The target is a putative acetyltransferase from Actinomycetes.

Target sequence: MTHRARGRGLTARAAATVAQWALTERGLERLELGHRVNNPASGAVARAAGFVKEGTERGKFLIDGQRFDVDTYGRLRTDPAPAFDSLPLRAGE

Starting nanobody, numbered sequentially along the chain: QVQLVESGGGLVQAGGSLRLSCAASGSIPNIIEEGWYRQAPGKQRELVAAIFPIHILNYADSVKGRFTLSRDNAKNTVYLQMNSLKPEDTAVYYCNVLTDGDYWGQGTQVTVSS

This is the structural model for those sequences.
Amino acid sequence: MTHRARGRGLTARAAATVAQWALTERGLERLELGHRVNNPASGAVARAAGFVKEGTERGKFLIDGQRFDVDTYGRLRTDPAPAFDSLPLRAGE
Amino acid sequence: QVQLVESGGGLVQAGGSLRLSCAASGSIPNIIEEGWYRQAPGKQRELVAAIFPIHILNYADSVKGRFTLSRDNAKNTVYLQMNSLKPEDTAVYYCNVLTDGDYWGQGTQVTVSS
Repeated sequence: MTHRARGRGLTARAAATVAQWALTERGLERLELGHRVNNPASGAVARAAGFVKEGTERGKFLIDGQRFDVDTYGRLRTDPAPAFDSLPLRAGE
Repeated sequence: QVQLVESGGGLVQAGGSLRLSCAASGSIPNIIEEGWYRQAPGKQRELVAAIFPIHILNYADSVKGRFTLSRDNAKNTVYLQMNSLKPEDTAVYYCNVLTDGDYWGQGTQVTVSS
């Protein structure tokens, strides 16, 4: 099982698919994404999914007595869609 | 069968804060969306805040900057921190989880007095 190669591509495609669905089918106008700095792959996924970095909130999360910075990203319905093939969200929809 | 248990509602003065909790009674695989809706008497139910996979978030314009949605994966619980509450935030708040099914809590009343 080659989960390492599959996981990276699928995660970026999943994020792009969710964002596109939320902005079109759900009709939302703005999405936000924040990730803790102890999850460094999330920034790359956010950018690949068409999100734009908007800032860093210092010490936003307290986890097990430790404060973590959070990078923040936004995506608007009017932003260009990234060039990813969509994945199904639910069967029969 | 998943059950959603809401808590944290109540009566609060304008400018106050409440924290709503929504705990799932079982494991919920393949969540597409989870969050909070609210419905005031005589109004349509409206989305307040939602979390999608990979920590993608949406907030209604009327609550942006005042409400914060978060998830504790270890406790399988979603929180809505509501700050700077206004009388117009008065409503029944419903927890919602969308997966291969659409699950709703029973609702918790939030009343903000002026």

All complexes described here were modeled, and the binding outcomes drawn from them are predictions, not measurements.

The first mutant carried I32L in CDR1, where the isoleucine had rested against the target's W21 and R90. Predicted binding was stronger, and this mutant became the parent. The leucine only grazed W21, while the binder's I54 picked up the target's T11. The local contacts did not explain the gain, though the binder may have settled slightly differently.

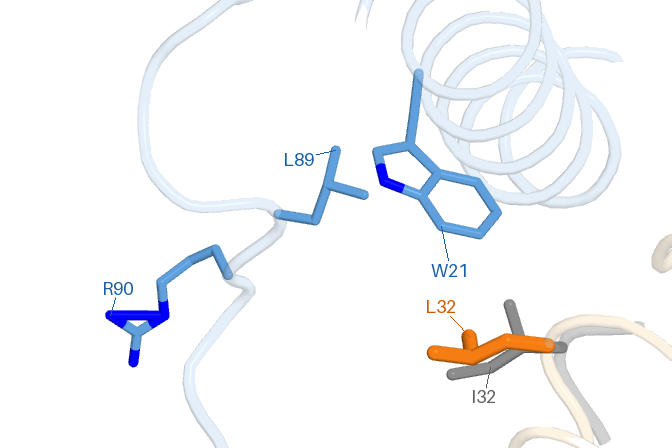
I32L near target W21, L89 and R90, with the old side chain in gray, the new one in orange and target residues in blue. Only one of the repeated predictions is pictured each time, with dashes for its possible hydrogen bonds; the text follows the consensus of the predictions, so the two can differ.

I56L altered a CDR2 residue that lay against the target's A15, L31, L33 and F51. The edit was predicted to be strongly deleterious and was dropped. The mutant could not be placed on the target with confidence. Leucine is as large and hydrophobic as isoleucine but branches farther from the backbone, so this site probably selects for shape.

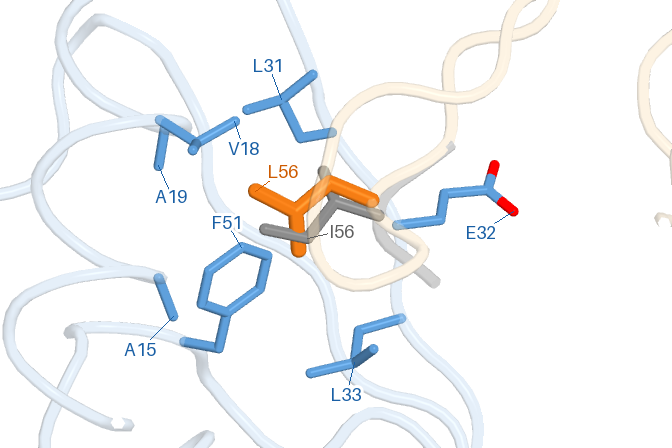
I56L among target A15, L31, L33 and F51.

F52L/I56Y/L57N changed CDR2 at three points. F52 had covered the target's V18, W21, A22 and L28, I56 had sat against its L31, L33 and F51, and L57 had made a backbone hydrogen bond with its E32. Predicted binding was far weaker, with no reliable bound arrangement. Shrinking one hydrophobic anchor while enlarging another may have spoiled the fit, but the edits could not be judged separately.

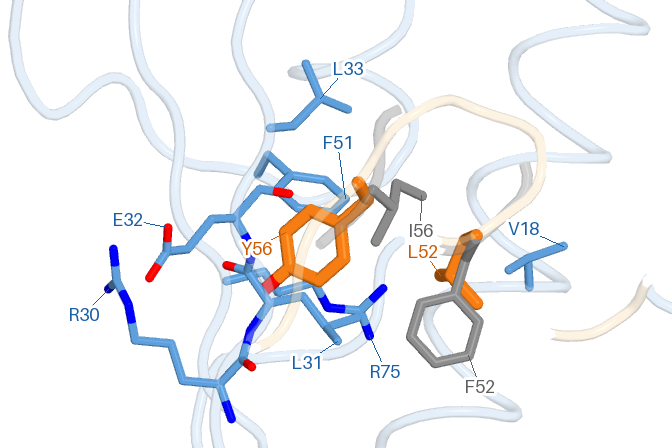
I56Y and F52L laid onto the parent's pose, near target V18, L31, L33 and F51.

F52V, made alone, removed the ring that spanned the target's V18, W21, A22 and L28. It was predicted to be highly deleterious, and the modeling found no convincing complex. Valine is probably too short to bridge this nonpolar surface between a helix and the following loop.

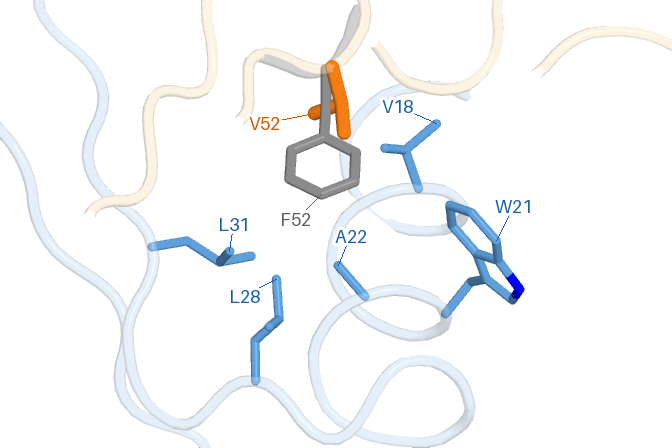
F52V laid onto the parent's pose, beside target V18, W21, A22 and L28.

In CDR2, I54F replaced a side chain lying on the target's helical residues T11, A14 and A15. Predicted binding strengthened, and the edit was carried forward. The phenylalanine kept those contacts and reached V18, although the binder's I56 lost touch with target A15. Small side chains leave this helix face open, and a broad ring likely covers it better.

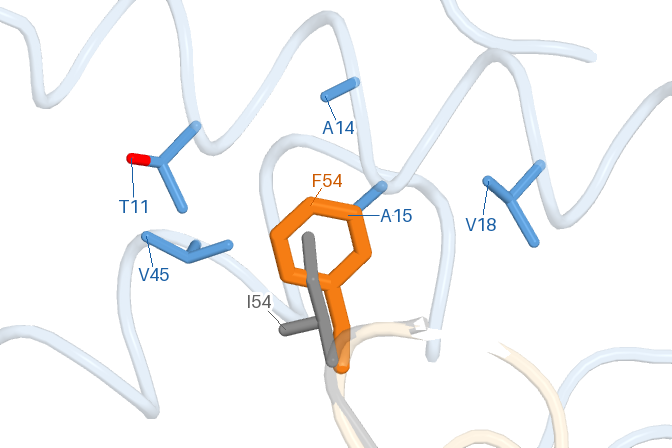
I54F against target T11, A14, A15 and V18.

I56P put proline in place of the isoleucine that now touched the target's L31 and F51. This mutant had much weaker predicted binding and no dependable pose. Proline offers less reach and constrains the backbone, which could have disturbed both the packing and the neighboring hydrogen bond to target E32.

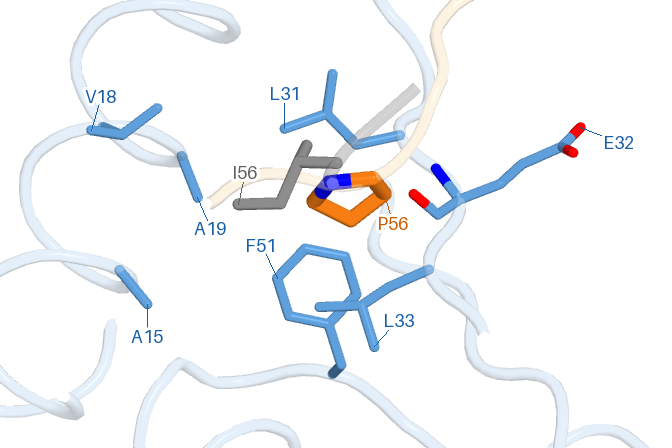
I56P laid onto the parent's pose, near target L31, E32 and F51.

The next mutant was P53L/L57I/L98W. P53 had touched the target's V18, L57 had bonded to the backbone of its E32, and L98, in CDR3, had leaned on its W21. The combination was predicted to be deleterious and was not kept. All these contacts survived, and the tryptophan also reached target R26. Elsewhere, binder E33 met target W21 and binder D102 formed a salt bridge with R26, while binder L32 lost the target's R90. The contacts gave no clear cause, although losing proline's rigidity may have mattered.

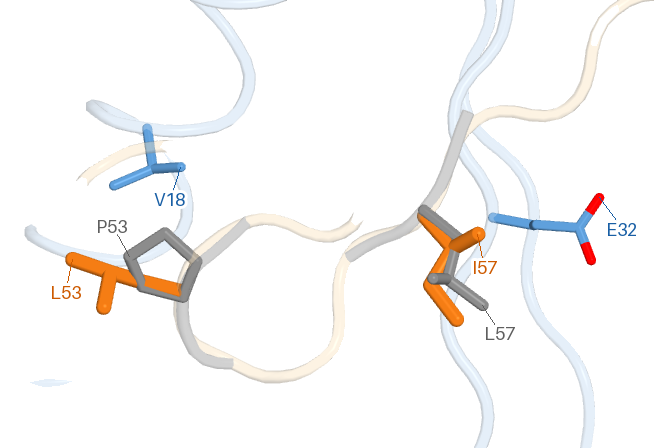
L57I and P53L beside target E32 and V18.

L32Y/Y59H/L98Y involved a CDR1 leucine that by now touched the target's W21, L89 and R90, a CDR2 tyrosine that skimmed its E32, and the CDR3 leucine on its W21. Predicted binding was essentially unchanged, so the parent stayed. Y32 added hydrogen bonds to the backbone of target L89 and R90, Y98 reached target R26, and H59 remained marginal. The extra contacts brought no net benefit, perhaps because burying polar groups costs about as much as their bonds return.

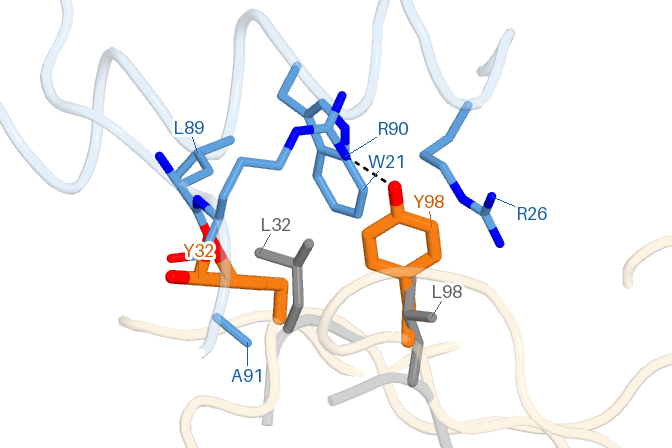
L32Y and L98Y near target W21, R26, L89 and R90.

D100F replaced a CDR3 aspartate that only brushed the target's R90. Predicted binding was weaker, even though the phenylalanine made fuller contact with R90. A small, negatively charged residue may suit the surroundings of this arginine better than a hydrophobic one, even without a salt bridge.

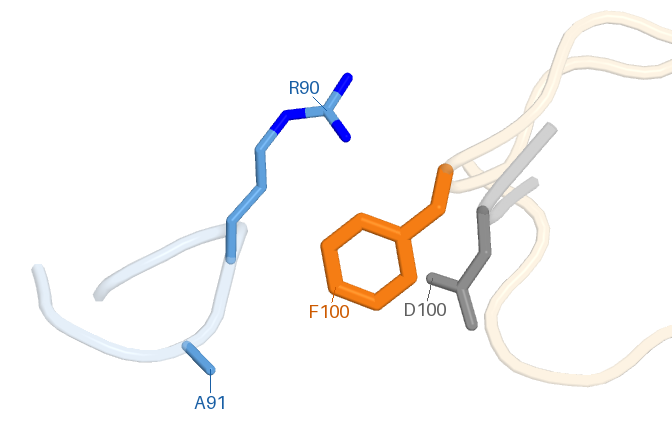
D100F beside target R90 and A91.

E33D/F52H/F54S shortened the CDR1 glutamate that formed a salt bridge with the target's R26, and replaced the rings lying along its helix from T11 to A22. Together the edits were predicted to be severely deleterious, and no credible complex emerged. Putting polar residues on that largely nonpolar face was a plausible cause, though no edit was isolated.

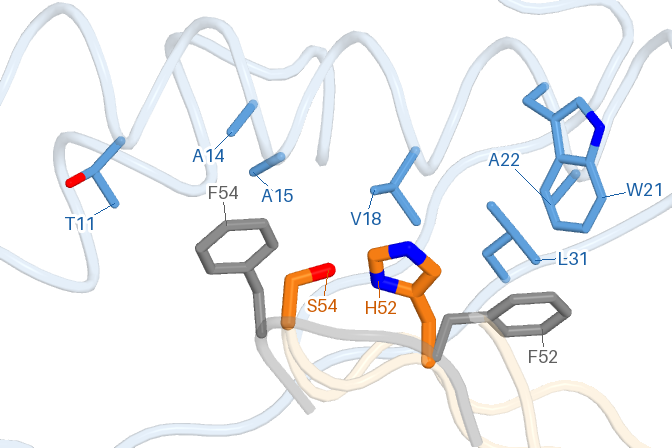
F52H and F54S laid onto the parent's pose, along target T11, A14, A15, V18, W21 and A22.

L57T/L98V/T99I changed the residue bonded to the backbone of target E32, the leucine on target W21, and a CDR3 threonine at the fringe of target R90. The set was predicted to be beneficial and became the new parent. Each position kept much the same contact. Elsewhere, binder E33 gained target W21, framework L47 gained target L28, and binder D102 formed a salt bridge with target R26. The new residues all branch at the beta carbon and may have steadied the strands and loops, but none could be credited alone.

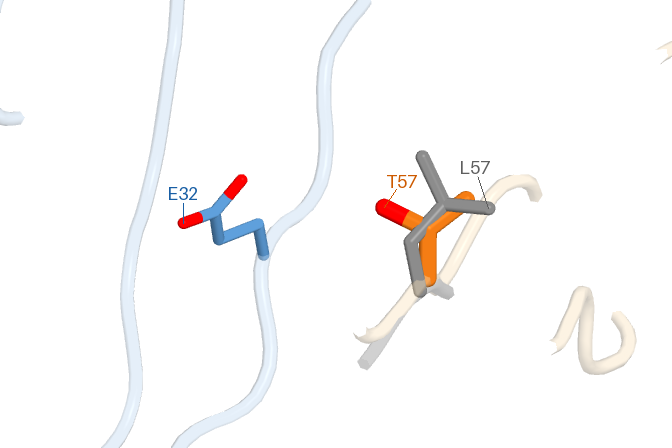
L57T beside target E32.

I56A cut back the side chain nestled against the target's L31, L33 and F51. Predicted binding fell sharply. The alanine made only glancing contact with target E32 and F51, and binder F52 picked up target L31. A methyl group probably left too much of the hydrophobic site empty.

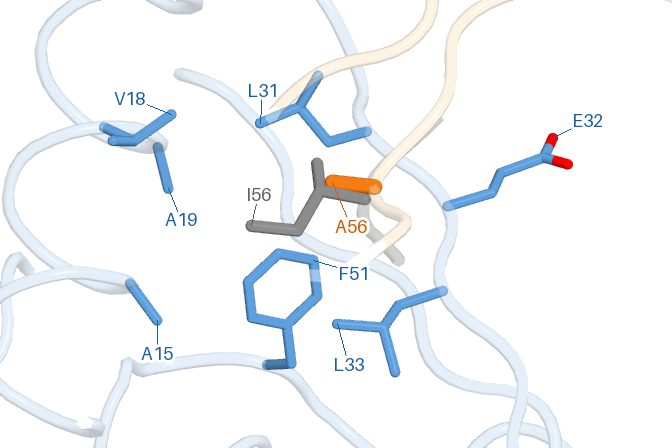
I56A near target L31, E32, L33 and F51.

I56V/N58Y/D102N combined an edit at that same isoleucine with two others. N58, in CDR2, had touched the target's L28 and hydrogen-bonded to the backbone of its R30, and D102 had paired with its R26. Predicted binding was far weaker. V56 no longer reached target L33, Y58 kept L28 but lost the hydrogen bond, and N102 held no stable contact. Binder E33 and V98 also came away from target W21. Any of these losses could have contributed.

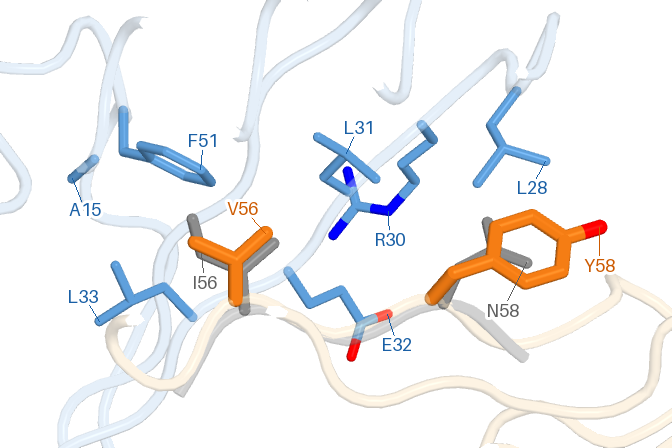
I56V and N58Y near target L28, R30, L31, L33 and F51.

In L32I/F54Y/I56V, the old residues had touched the target's W21 and L89, its helix from T11 to V18, and its L31, L33 and F51, respectively. This mutant was predicted to be strongly deleterious. I32 lost target L89, Y54 kept the helix contacts, and V56 again fell short of target L33. Valine thus appeared in two poor mutants, which suggested an underfilled site, but it was never tested alone and this mutant also undid the earlier I32L gain.

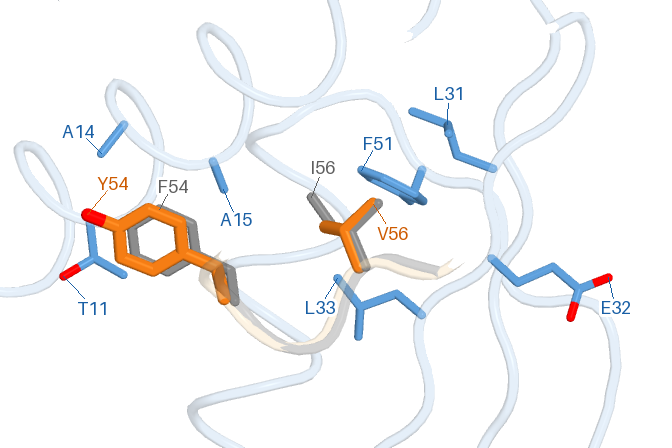
F54Y and I56V near target T11, A14, A15, L31, L33 and F51.

T57R changed the side chain of the residue paired with the backbone of target E32. The edit was predicted to be neutral and was not adopted. The hydrogen bond persisted, no salt bridge to E32 appeared, and binder I56 lost target L33. A bond between backbones likely accounts for this position's tolerance of very different side chains.

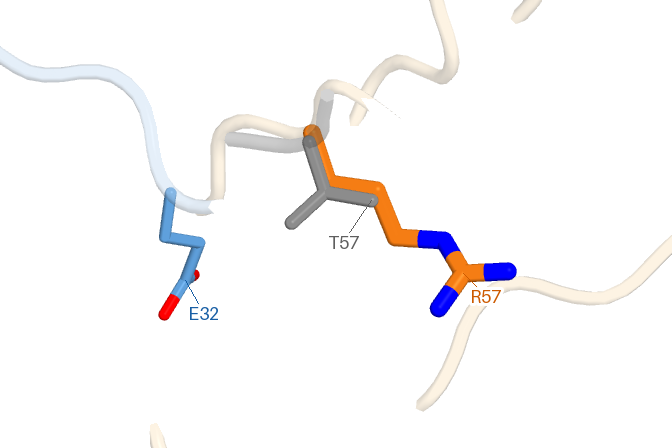
T57R beside target E32.

D100L replaced the aspartate whose backbone, in this parent, hydrogen-bonded to the target's R90. Predicted binding was much weaker. The leucine only skirted R90. Binder E33 packed more against target R26, but the D102 salt bridge to R26 and the contact between binder L47 and target L28 disappeared. As with phenylalanine, a hydrophobic residue seemed ill suited here, and the wider losses suggested that aspartate helps position CDR3.

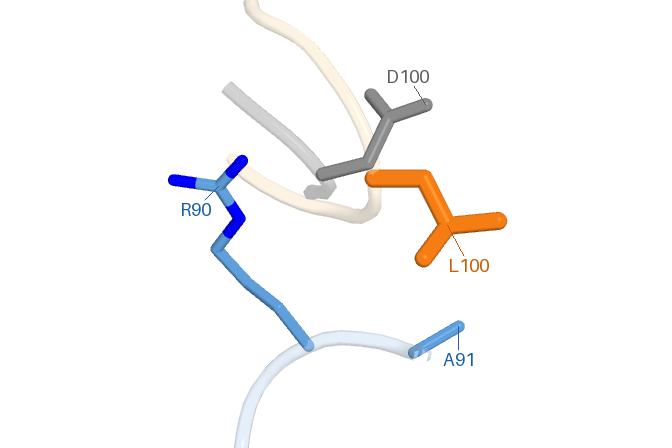
D100L beside target R90 and A91.

L32V/F52L/F54V shrank the side chains that had met the target's W21 and L89, its W21, A22 and L28, and its helix from T11 to V18, respectively. The edits were predicted to be highly deleterious, leaving no trustworthy pose. Although the replacements were all hydrophobic, they probably covered too little surface, in line with F52V and I54F.

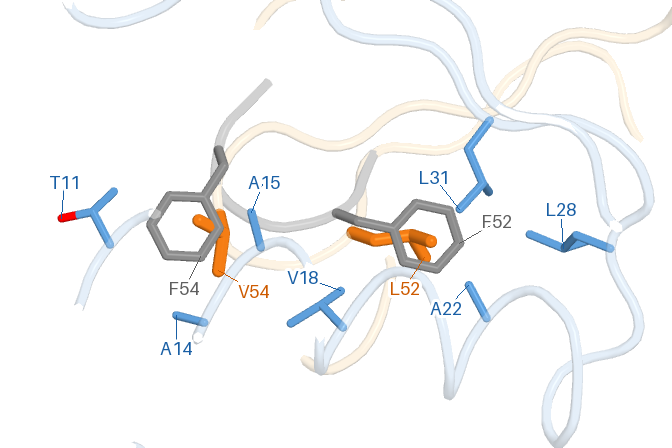
F54V and F52L near target T11, A14, A15, V18, A22 and L28.

E33M removed the charge from a residue that touched the target's W21 and formed a salt bridge with its R26. Predicted binding held about level, and the parent was retained. Methionine lay against both residues, so its packing may have made up for the lost ion pair, with binder D102 still available to R26.

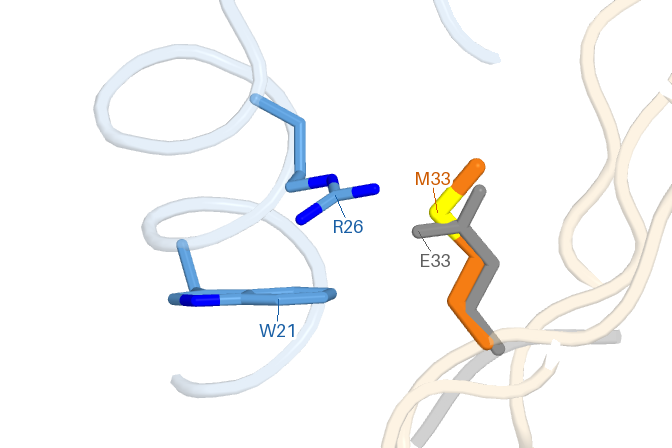
E33M against target W21 and R26.

I56R introduced a long, charged side chain where isoleucine had met the target's L31, L33 and F51. Predicted binding was far weaker, and the mutant could not be confidently positioned. Arginine probably fits this compact nonpolar site in neither shape nor charge.

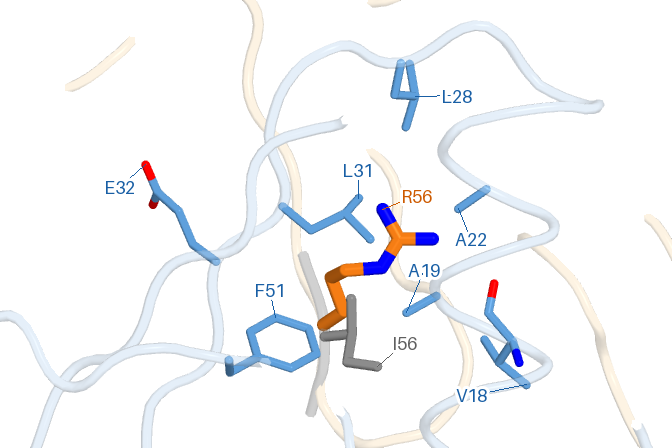
I56R laid onto the parent's pose, near target L31, E32 and F51.

The best design carried I32L/I54F/L57T/L98V/T99I. Its predicted binding was far stronger than that of the starting nanobody, and its modeled interface was moderately confident.

Final sequence: QVQLVESGGGLVQAGGSLRLSCAASGSIPNILEEGWYRQAPGKQRELVAAIFPFHITNYADSVKGRFTLSRDNAKNTVYLQMNSLKPEDTAVYYCNVVIDGDYWGQGTQVTVSS

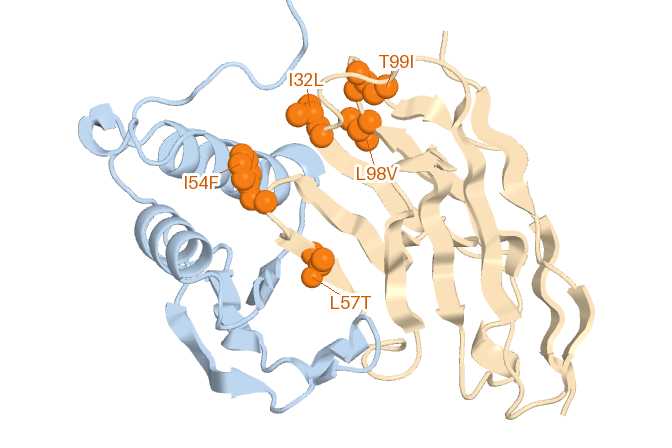
The final complex, with the target in pale blue, the binder in pale orange and the side chains that differ from the start as orange spheres.

For this target, the predictions favored a closely fitted hydrophobic CDR2. Binder position 56 called for isoleucine against target L31, L33 and F51, since every mutant that changed it fared far worse, even with leucine. Position 52 favored phenylalanine over target W21, A22 and L28, and position 54 favored another phenylalanine along the helix from T11 to V18. Binder P53 and N58 seemed worth keeping, although both were changed only in combinations. Position 57 supplied a backbone hydrogen bond to target E32 and accepted varied side chains.

Around this core, the predictions preferred leucine to isoleucine at binder position 32, beside target W21 and L89, and favored V98 and I99 as a set with T57. Aspartate was preferred at binder position 100, near target R90. Target R26 was met by binder E33, Y37 and D102, though methionine served about as well at 33. The modeling argued against smaller or polar replacements for the CDR2 rings, any reshaping of binder I56, and hydrophobic residues at 100. Bulky additions at the edge of the interface made more contacts without strengthening predicted binding.